Researcher: What surface does this nanobody cover on its target, a carrier domain-containing protein from Acidobacteriaceae?

The target sequence is: MQIAINSTADIEALLIKLIKEGNPETPAEVVESKTVPFKDIKGFDSLSALEILTELEEETGIHVEDDIFYVDVKPKKFRSIQETASAIWATLQKGGKQHA

The starting nanobody is: QVQLVESGGGLVQAGGSLRLSCAASGFTSPRYRLAWYRQAPGKEREWVAAIFSSGGNERYADSVKGRFTISRDNAKNTVYLQMNSLKPEDTAVYYCNVRIASEDPGFDSYWGQGTQVTVSA

Predicted structure:
């Protein structure tokens, strides 16, 4: 079963759900649009990001790498959930359709 | 120093099987992901399968589901790719990759040199 993604908002909602599920020690209200996972979620690391993206791919067919969670500049600029969703959506607009 | 050494590649007839191995060493983090990627001539490198150090989260690209199995031997820090029902389109150089947990991502990925798999009709 694949969840259809039709907007940035769809991706954002799914990311919030998956991050909450993957970080049950974090109070649910901490995980929202403006949350920056690498900064705001204790213990969130590159594997946490990969696990979230693995679940995203399972549910939607969308494949992105974990560098979607930051802008590779110096110093590294970590994205909020909303910014991450926008970056994923932008990737879909350039690269084609979500997988079945 | 992180090192990944692949082995087990070779020439096999369509319908045959091969087992690839990747010996991983030089890191101490308990949190990592091991993966297999492959690259055929003239094509982009593509992900094939992955397994997390926590276990139980084996994942496969659609093109190999039901035919390939990823597994690991915790005692040896070795990951395997059992490839069954091989097809000519599986012909590629297969690469082992490790991602090591980091709160400062960007330099947490390491690659082996690859092992050639050739599937003849």
């Amino acid at each position: 079963m694949q969840i259809a993604i039709n907007s940035t908002a769809d991706i954002e909602a799914l990311l919030i759900k998956l991050i909450k599920e993957g970080n049950p020690e974090t109070p649910a209200e901490v995980v929202e649009s403006k949350t920056v996972p690498f900064k705001d979620i204790k213990g969130f690391d590159s594997l946490s990001a990969l696990e979230i993206l693995t679940e995203l791919e399972e549910e939607t067919g969308i494949h992105v790498e974990d560098d979607i969670f930051y802008v590779d500049v110096k110093p590294k600029k970590f994205r909020s959930i909303q910014e991450t969703a926008s970056a994923i959506w932008a990737t879909l607009q350039k690269g084609g359709k979500q997988h079945a | 120093q992180v090192q990944l050494v692949e082995s087990g590649g070779g020439l096999v007839q369509a319908g045959g099987s091969l087992r690839l191995s990747c010996a991983a060493s030089g890191f101490t983090s308990p949190r990592y992901r091991l993966a297999w990627y492959r690259q055929a001539p003239g094509k982009e490198r593509e992900w094939v399968a992955a397994i997390f150090s926590s276990g139980g989260n084996e994942r496969y690209a659609d093109s190999v589901k039901g035919r390939f199995t990823i597994s690991r031997d915790n005692a040896k820090n070795t990951v395997y790719l059992q490839m069954n029902s091989l097809k000519p389109e599986d012909t590629a150089v297969y690469y082992c990759n490790v991602r090591i947990a980091s709160e400062d991502p960007g330099f947490d990925s390491y690659w082996g040199q690859g092992t050639q798999v050739t599937v003849s009709a």

Modeller: It covers a helix bearing exposed leucines and glutamates, plus nearby loops and an aromatic patch. Binder Phe52 rests on target Leu47, Leu50 and Glu51, while binder Pro105 meets target Phe38, Tyr70, Lys76 and Phe78. Numbering is sequential along each chain and follows no antibody scheme. All structures here are computed, and every effect on binding reflects a calculated score rather than an experiment.

Researcher: What does p.Arg59Phe do in the binder's CDR2?

Modeller: It is predicted to boost binding and becomes the baseline. Arginine lies against target Thr54 and forms a salt bridge with Glu58. Phenylalanine gives up the bridge but spreads over target Glu51, Thr54, Glu55 and Glu58, plausibly covering their carbon portions. The pose also shifts: binder Arg33 gains a hydrogen bond to target Thr54, binder Trp47 reaches target Glu57 and Glu58, and binder Asp108 loses its bond to target Ser46.

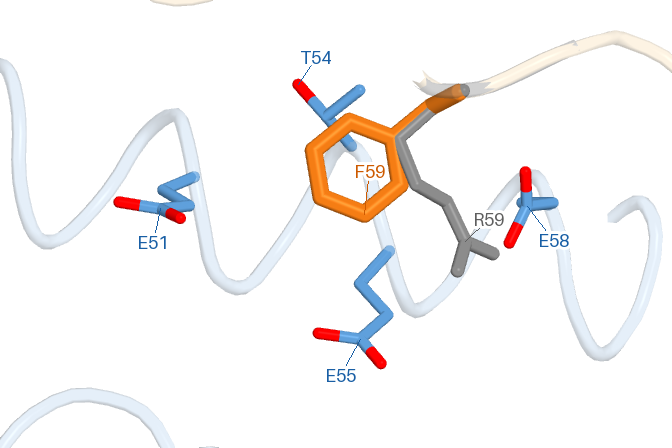
The p.Arg59Phe site, with the old binder laid onto the new pose, shows the old side chain in gray, the new in orange and target Glu51, Thr54, Glu55 and Glu58 in blue. Dashes in these pictures mark polar contacts in a single prediction; the text counts only contacts that most of the models share.

Researcher: And p.Arg99Lys, in CDR3?

Modeller: That is a predicted gain, and it carries forward. Both side chains touch target Leu50 and pair with the charge of target Asp66, so the contacts do not explain the difference.

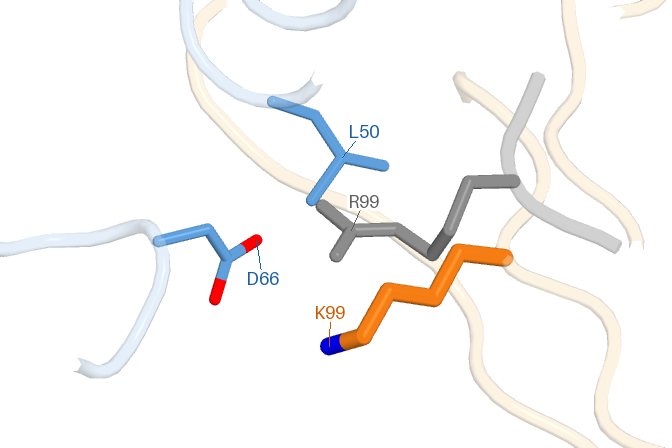
Binder p.Arg99Lys is shown beside target Leu50 and Asp66.

Researcher: How does p.Asp104Glu fare in the same loop?

Modeller: Predicted binding is essentially unchanged, so the baseline keeps aspartate. Both acids hydrogen-bond to the backbone of target Ser46. The longer glutamate adds another bond to that serine and packs against it and target Asp45. Repulsion from Asp45 may offset those additions.

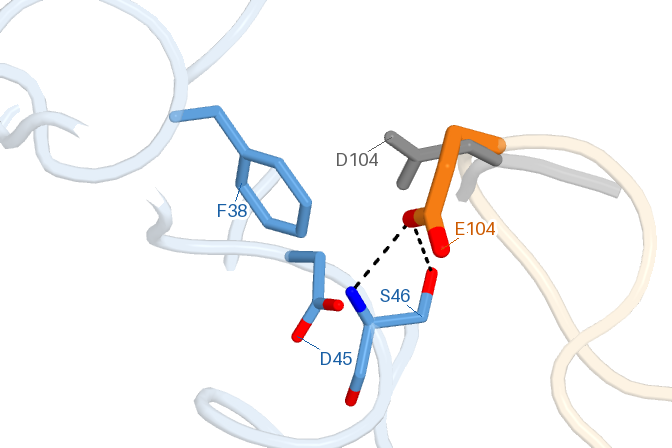
Binder p.Asp104Glu appears with target Phe38, Asp45 and Ser46.

Researcher: What about p.Phe52Tyr, p.Phe59Arg and p.Lys99Ala together?

Modeller: This variant is far less likely to bind, by the model, and is dropped. It alters both CDR2 rings lying on the target helix and removes the salt bridge to target Asp66. The binder cannot be placed reliably, so its new contacts are unknown, and no single mutation can be blamed.

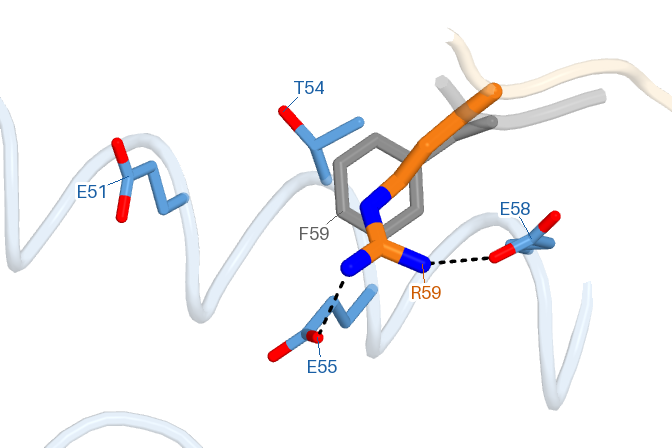
Binder p.Phe59Arg is shown with target Glu51, Thr54, Glu55 and Glu58.

Researcher: And combining p.Lys99Val, p.Ala101Val and p.Asp104Glu in CDR3?

Modeller: The result is expected to be a stronger binder, and all three enter the baseline. Binder Val99 trades the salt bridge for packing against target Asp66 and keeps target Leu50. Binder Val101 reaches target Ser46, where alanine has no lasting contact, and Glu104 engages target Asp45 and Ser46 as it does alone. Binder Phe107 leaves target Leu47 and gains Asp67 and Tyr70, while framework Tyr37 meets target His63. The loop may fit more closely overall, but the credit belongs to the combination.

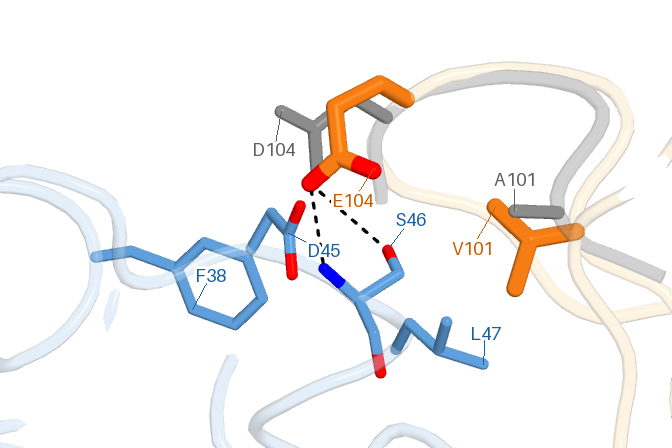
Binder p.Asp104Glu and p.Ala101Val appear with target Phe38, Asp45, Ser46 and Leu47.

Researcher: What follows from reversing a charge with p.Glu104Lys?

Modeller: A large predicted loss, so glutamate stays. Lysine might seem suited to a place near target Asp45, yet it leaves Asp45 and Ser46 for target Phe38 and the backbone of Phe44. Binder Arg33 also loses its bond to target Thr54. The local hydrogen bonding apparently matters more than the neighbouring charge.

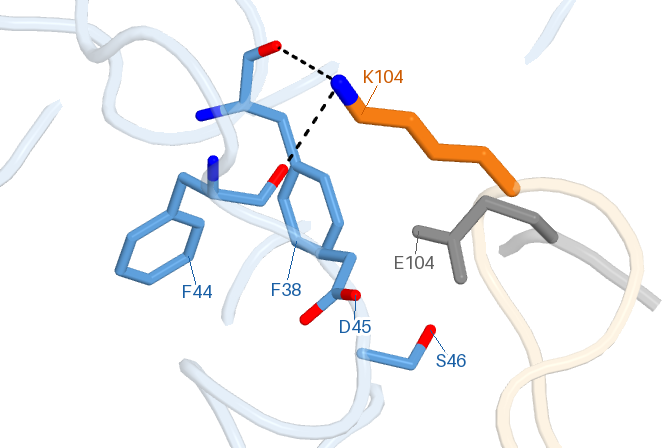
Binder p.Glu104Lys is drawn with target Phe38, Phe44, Asp45 and Ser46.

Researcher: How about p.Val101Arg, p.Pro105Ser and p.Gly106Leu?

Modeller: Together they are predicted to diminish binding sharply and are not kept. Binder Arg101 exchanges target Ser46 for Leu47 and a salt bridge with Asp45. Binder Leu106 keeps the backbone bond to target Ser46 and adds packing there and on Tyr70. Serine, however, holds none of proline's contacts with the aromatic patch. That loss may outweigh the additions, though it is not isolated here.

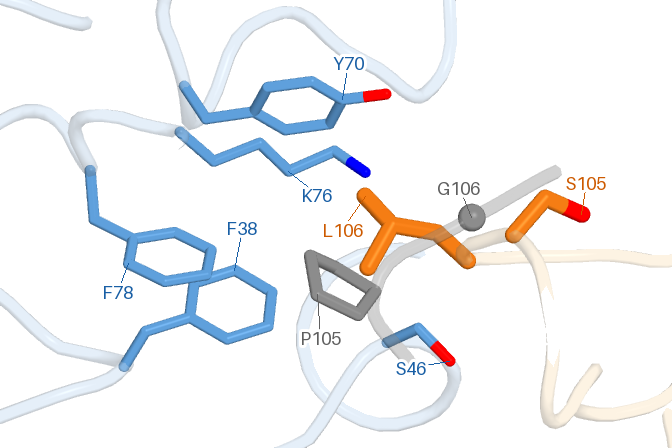
Binder p.Gly106Leu and p.Pro105Ser appear with target Phe38, Ser46, Tyr70, Lys76 and Phe78.

Researcher: What does p.Glu104Ile do?

Modeller: It is far inferior by the score, and the baseline stands. Isoleucine's side chain cannot form hydrogen bonds, and it only grazes target Ser46, to which glutamate bonds. Binder Tyr37 and Val99 also part from target His63 and Asp66, respectively.

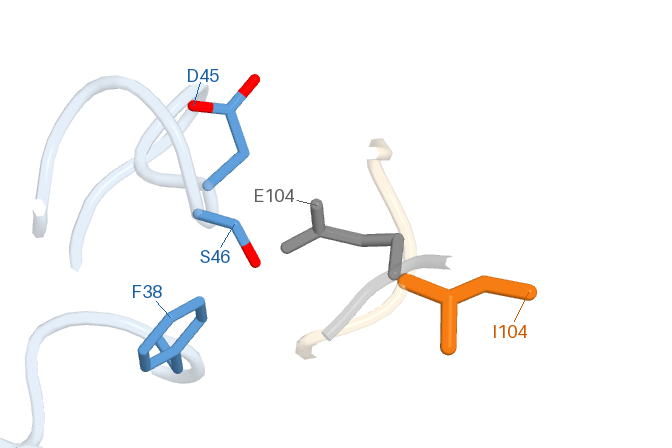
Binder p.Glu104Ile is shown with target Phe38, Asp45 and Ser46.

Researcher: And a neutral polar residue there, p.Glu104Asn?

Modeller: That variant is expected to be a much weaker binder and is set aside. Asparagine keeps the bond to the backbone of target Ser46 and touches target Phe38 and Asp45, but lacks glutamate's other serine contacts. Aspartate lacks them too, yet matches glutamate in the earlier baseline, which suggests that charge matters. Target Ser46 begins a helix, where exposed backbone amides often favor an acid.

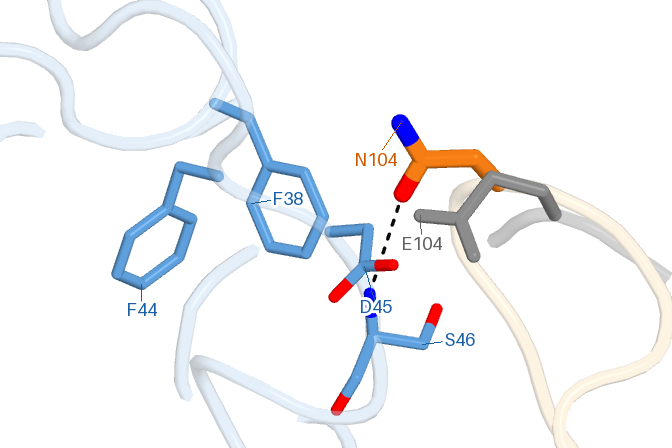
Binder p.Glu104Asn appears with target Phe38, Phe44, Asp45 and Ser46.

Researcher: What happens in CDR1 with p.Arg33Gly?

Modeller: Predicted binding falls steeply, so arginine remains. Its long side chain lies on target Leu50 and hydrogen-bonds to target Thr54, whereas glycine merely brushes target Leu47. Removing it probably leaves a gap over the helix.

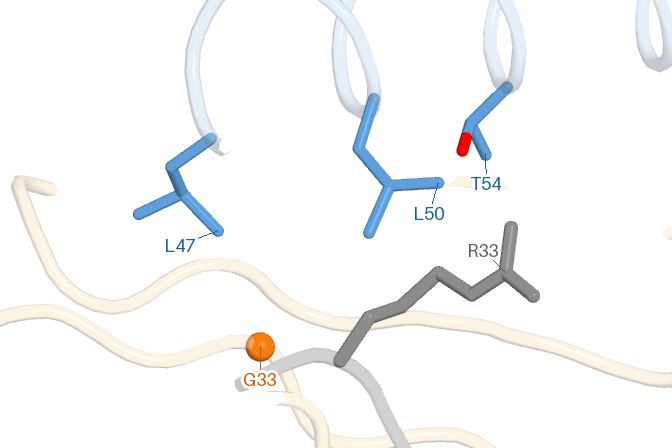
Binder p.Arg33Gly is drawn with target Leu47, Leu50 and Thr54.

Researcher: And p.Ser54Tyr in the binder's CDR2?

Modeller: It is about level by the score and is not adopted. Serine has no persistent target contact, and tyrosine only skims target Leu47, so this position seems peripheral.

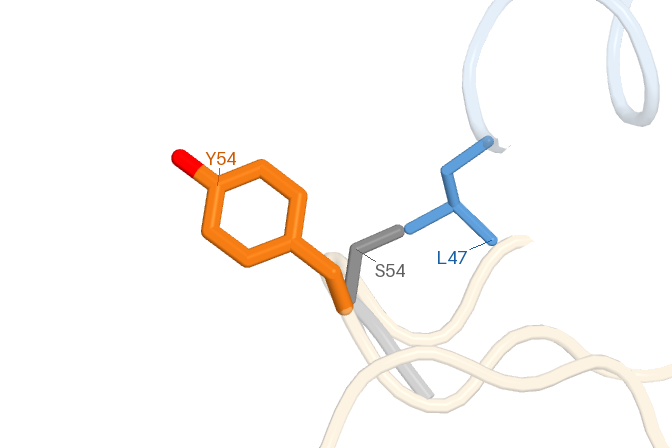
Binder p.Ser54Tyr is shown beside target Leu47.

Researcher: What about p.Arg33His, p.Phe59Gly and p.Gly106Asn?

Modeller: They bring a large predicted loss and are discarded. The variant replaces two side chains that cover the helix, along with the glycine bonded to target Ser46. No dependable arrangement of the complex emerges, so there are no new contacts to interpret.

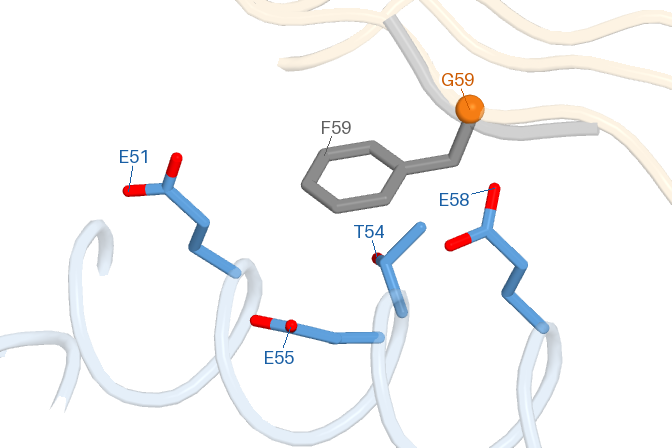
Binder p.Phe59Gly, with the variant laid onto the earlier design's pose, appears with target Glu51, Thr54, Glu55 and Glu58.

Researcher: How does p.Glu104Tyr compare with the baseline?

Modeller: By the model it is far less likely to bind, and glutamate is retained. Tyrosine settles against target Phe38 and Phe78 and bonds to the backbone of Phe38, giving up target Asp45 and Ser46. Aromatic packing seems a poor replacement for an acid at that serine.

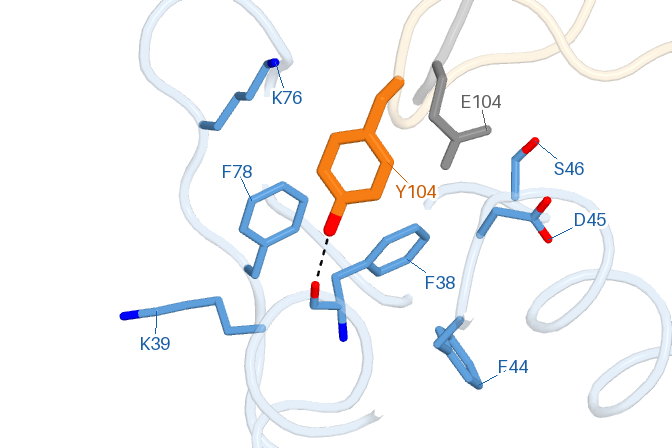
Binder p.Glu104Tyr is shown among target residues including Phe38, Asp45, Ser46 and Phe78.

Researcher: And p.Phe52Trp, p.Pro105Leu and p.Gly106Ser together?

Modeller: This combination is far inferior by the score and goes no further. It enlarges a ring on the helix and replaces the proline and glycine facing the aromatic patch and target Serine 46. That pair may shape the CDR3 turn, but the variant's placement is too uncertain to show what changes.

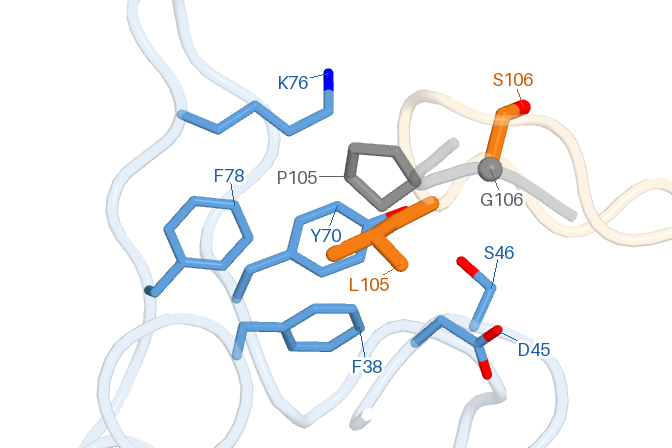
Binder p.Pro105Leu and p.Gly106Ser, with the variant laid onto the earlier design's pose, appear with target Phe38, Ser46, Tyr70, Lys76 and Phe78.

Researcher: What does p.Val99Glu do?

Modeller: It is predicted to diminish binding greatly, so valine stays. Glutamate still touches target Leu50 but loses target Asp66, and binder Phe107 comes away from target Tyr70. Repulsion by Asp66 is a reasonable inference, since arginine, lysine and valine are all accommodated here.

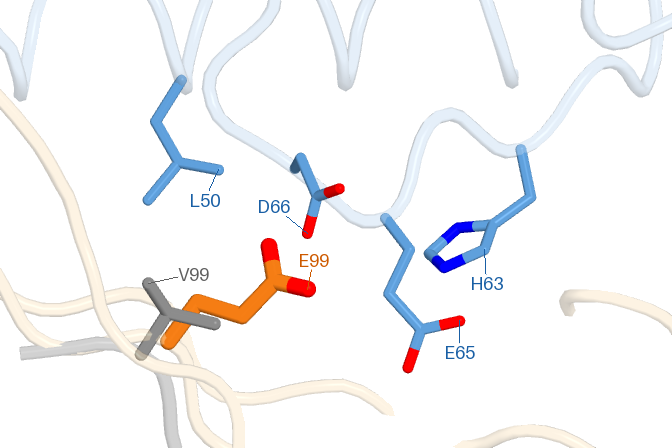
Binder p.Val99Glu is drawn with target Leu50, His63, Glu65 and Asp66.

Researcher: How about p.Gly106Ile?

Modeller: A weaker binder is expected, and the baseline holds. Glycine's backbone bonds to target Ser46, whereas isoleucine makes no sustained contact. Binder Pro105 also loses target Phe38, and binder Phe107 loses target Asp67 and Tyr70, suggesting that the branched side chain distorts the loop.

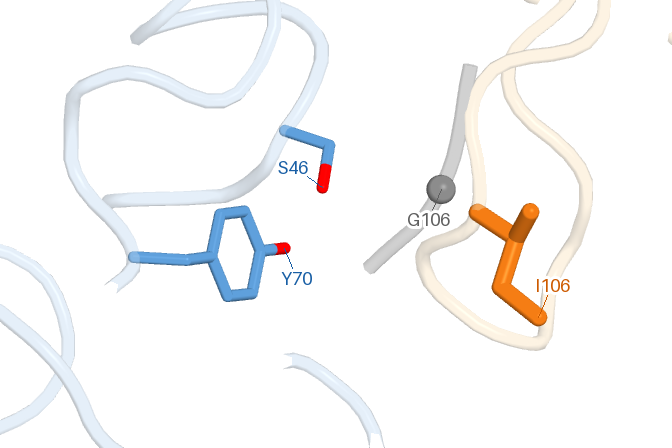
Binder p.Gly106Ile appears with target Ser46 and Tyr70.

Researcher: What comes of p.Tyr32Asn, p.Ala50Leu and p.Phe52Trp?

Modeller: The predicted loss is large, and none is kept. Binder positions 32 and 50 make only glancing contact before and after. Tryptophan retains target Leu47, Leu50 and Glu51 but loses Thr54, as does binder Arg33. Framework Lys65 gains a salt bridge with target Glu58. Added bulk may disturb the fit on the helix, though the mutations' effects cannot be separated.

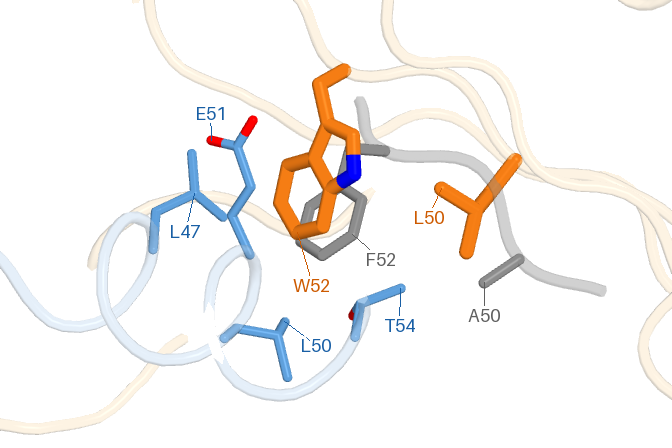
Binder p.Phe52Trp and p.Ala50Leu are shown with target Leu47, Leu50, Glu51 and Thr54.

Researcher: And p.Gly106Ser alone?

Modeller: It is less likely to bind, by the model, so glycine remains. Serine only brushes target Ser46, Tyr70 and Lys76. The backbone bond to target Ser46 passes to binder Pro105, and binder Phe107 loses target Asp67. Even a small side chain appears to alter this turn.

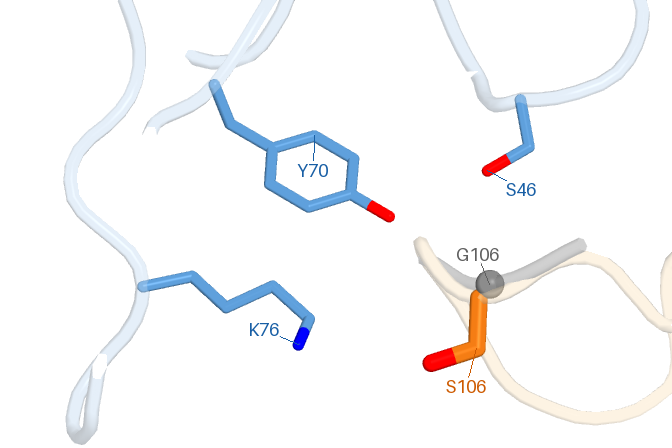
Binder p.Gly106Ser is drawn with target Ser46, Tyr70 and Lys76.

Researcher: Which design comes out best overall?

Modeller: The one carrying p.Arg59Phe, p.Arg99Val, p.Ala101Val and p.Asp104Glu relative to the start. It is expected to be a much stronger binder than the starting nanobody, and its interface is modelled with confidence.

Its sequence is: QVQLVESGGGLVQAGGSLRLSCAASGFTSPRYRLAWYRQAPGKEREWVAAIFSSGGNEFYADSVKGRFTISRDNAKNTVYLQMNSLKPEDTAVYYCNVVIVSEEPGFDSYWGQGTQVTVSA

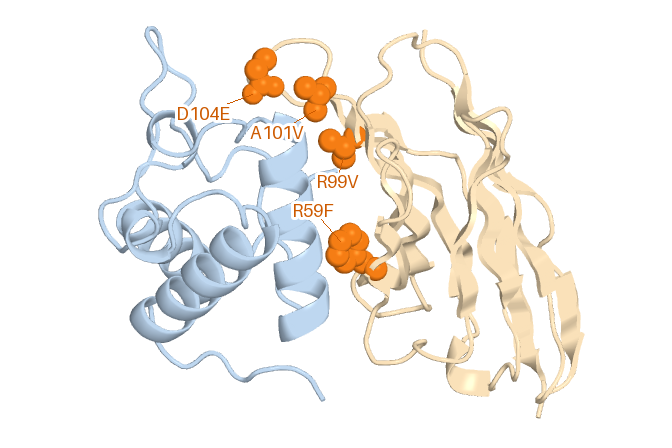
The whole final complex shows the target in pale blue, the binder in pale orange and the side chains that differ from the start as orange spheres.

Researcher: So what does this target want from a binder?

Modeller: Along the helix, the predictions favor broad packing, even over acidic residues. Binder Phe52 and Phe59 cover the face running from target Leu47 to Glu58, supported by framework Trp47, while binder Arg33 both packs on target Leu50 and bonds to Thr54.

In CDR3 they favor an acid at 104 bonding to target Ser46, despite nearby target Asp45, and glycine at 106. Valines at 99 and 101 do well in combination with Glu104. Binder Pro105 covers the aromatic patch, though it is only ever replaced alongside other residues, and binder Phe107 spans target Leu50 and Tyr70.

They disfavor a neutral or positive residue at binder position 104, glutamate at 99, a side chain at 106 and loss of the side chain at 33. Larger rings at 52 also look risky, on evidence from combinations only. In these predictions, a new salt bridge or aromatic contact does not by itself make up for disturbing the fit around target Ser46 and the helix.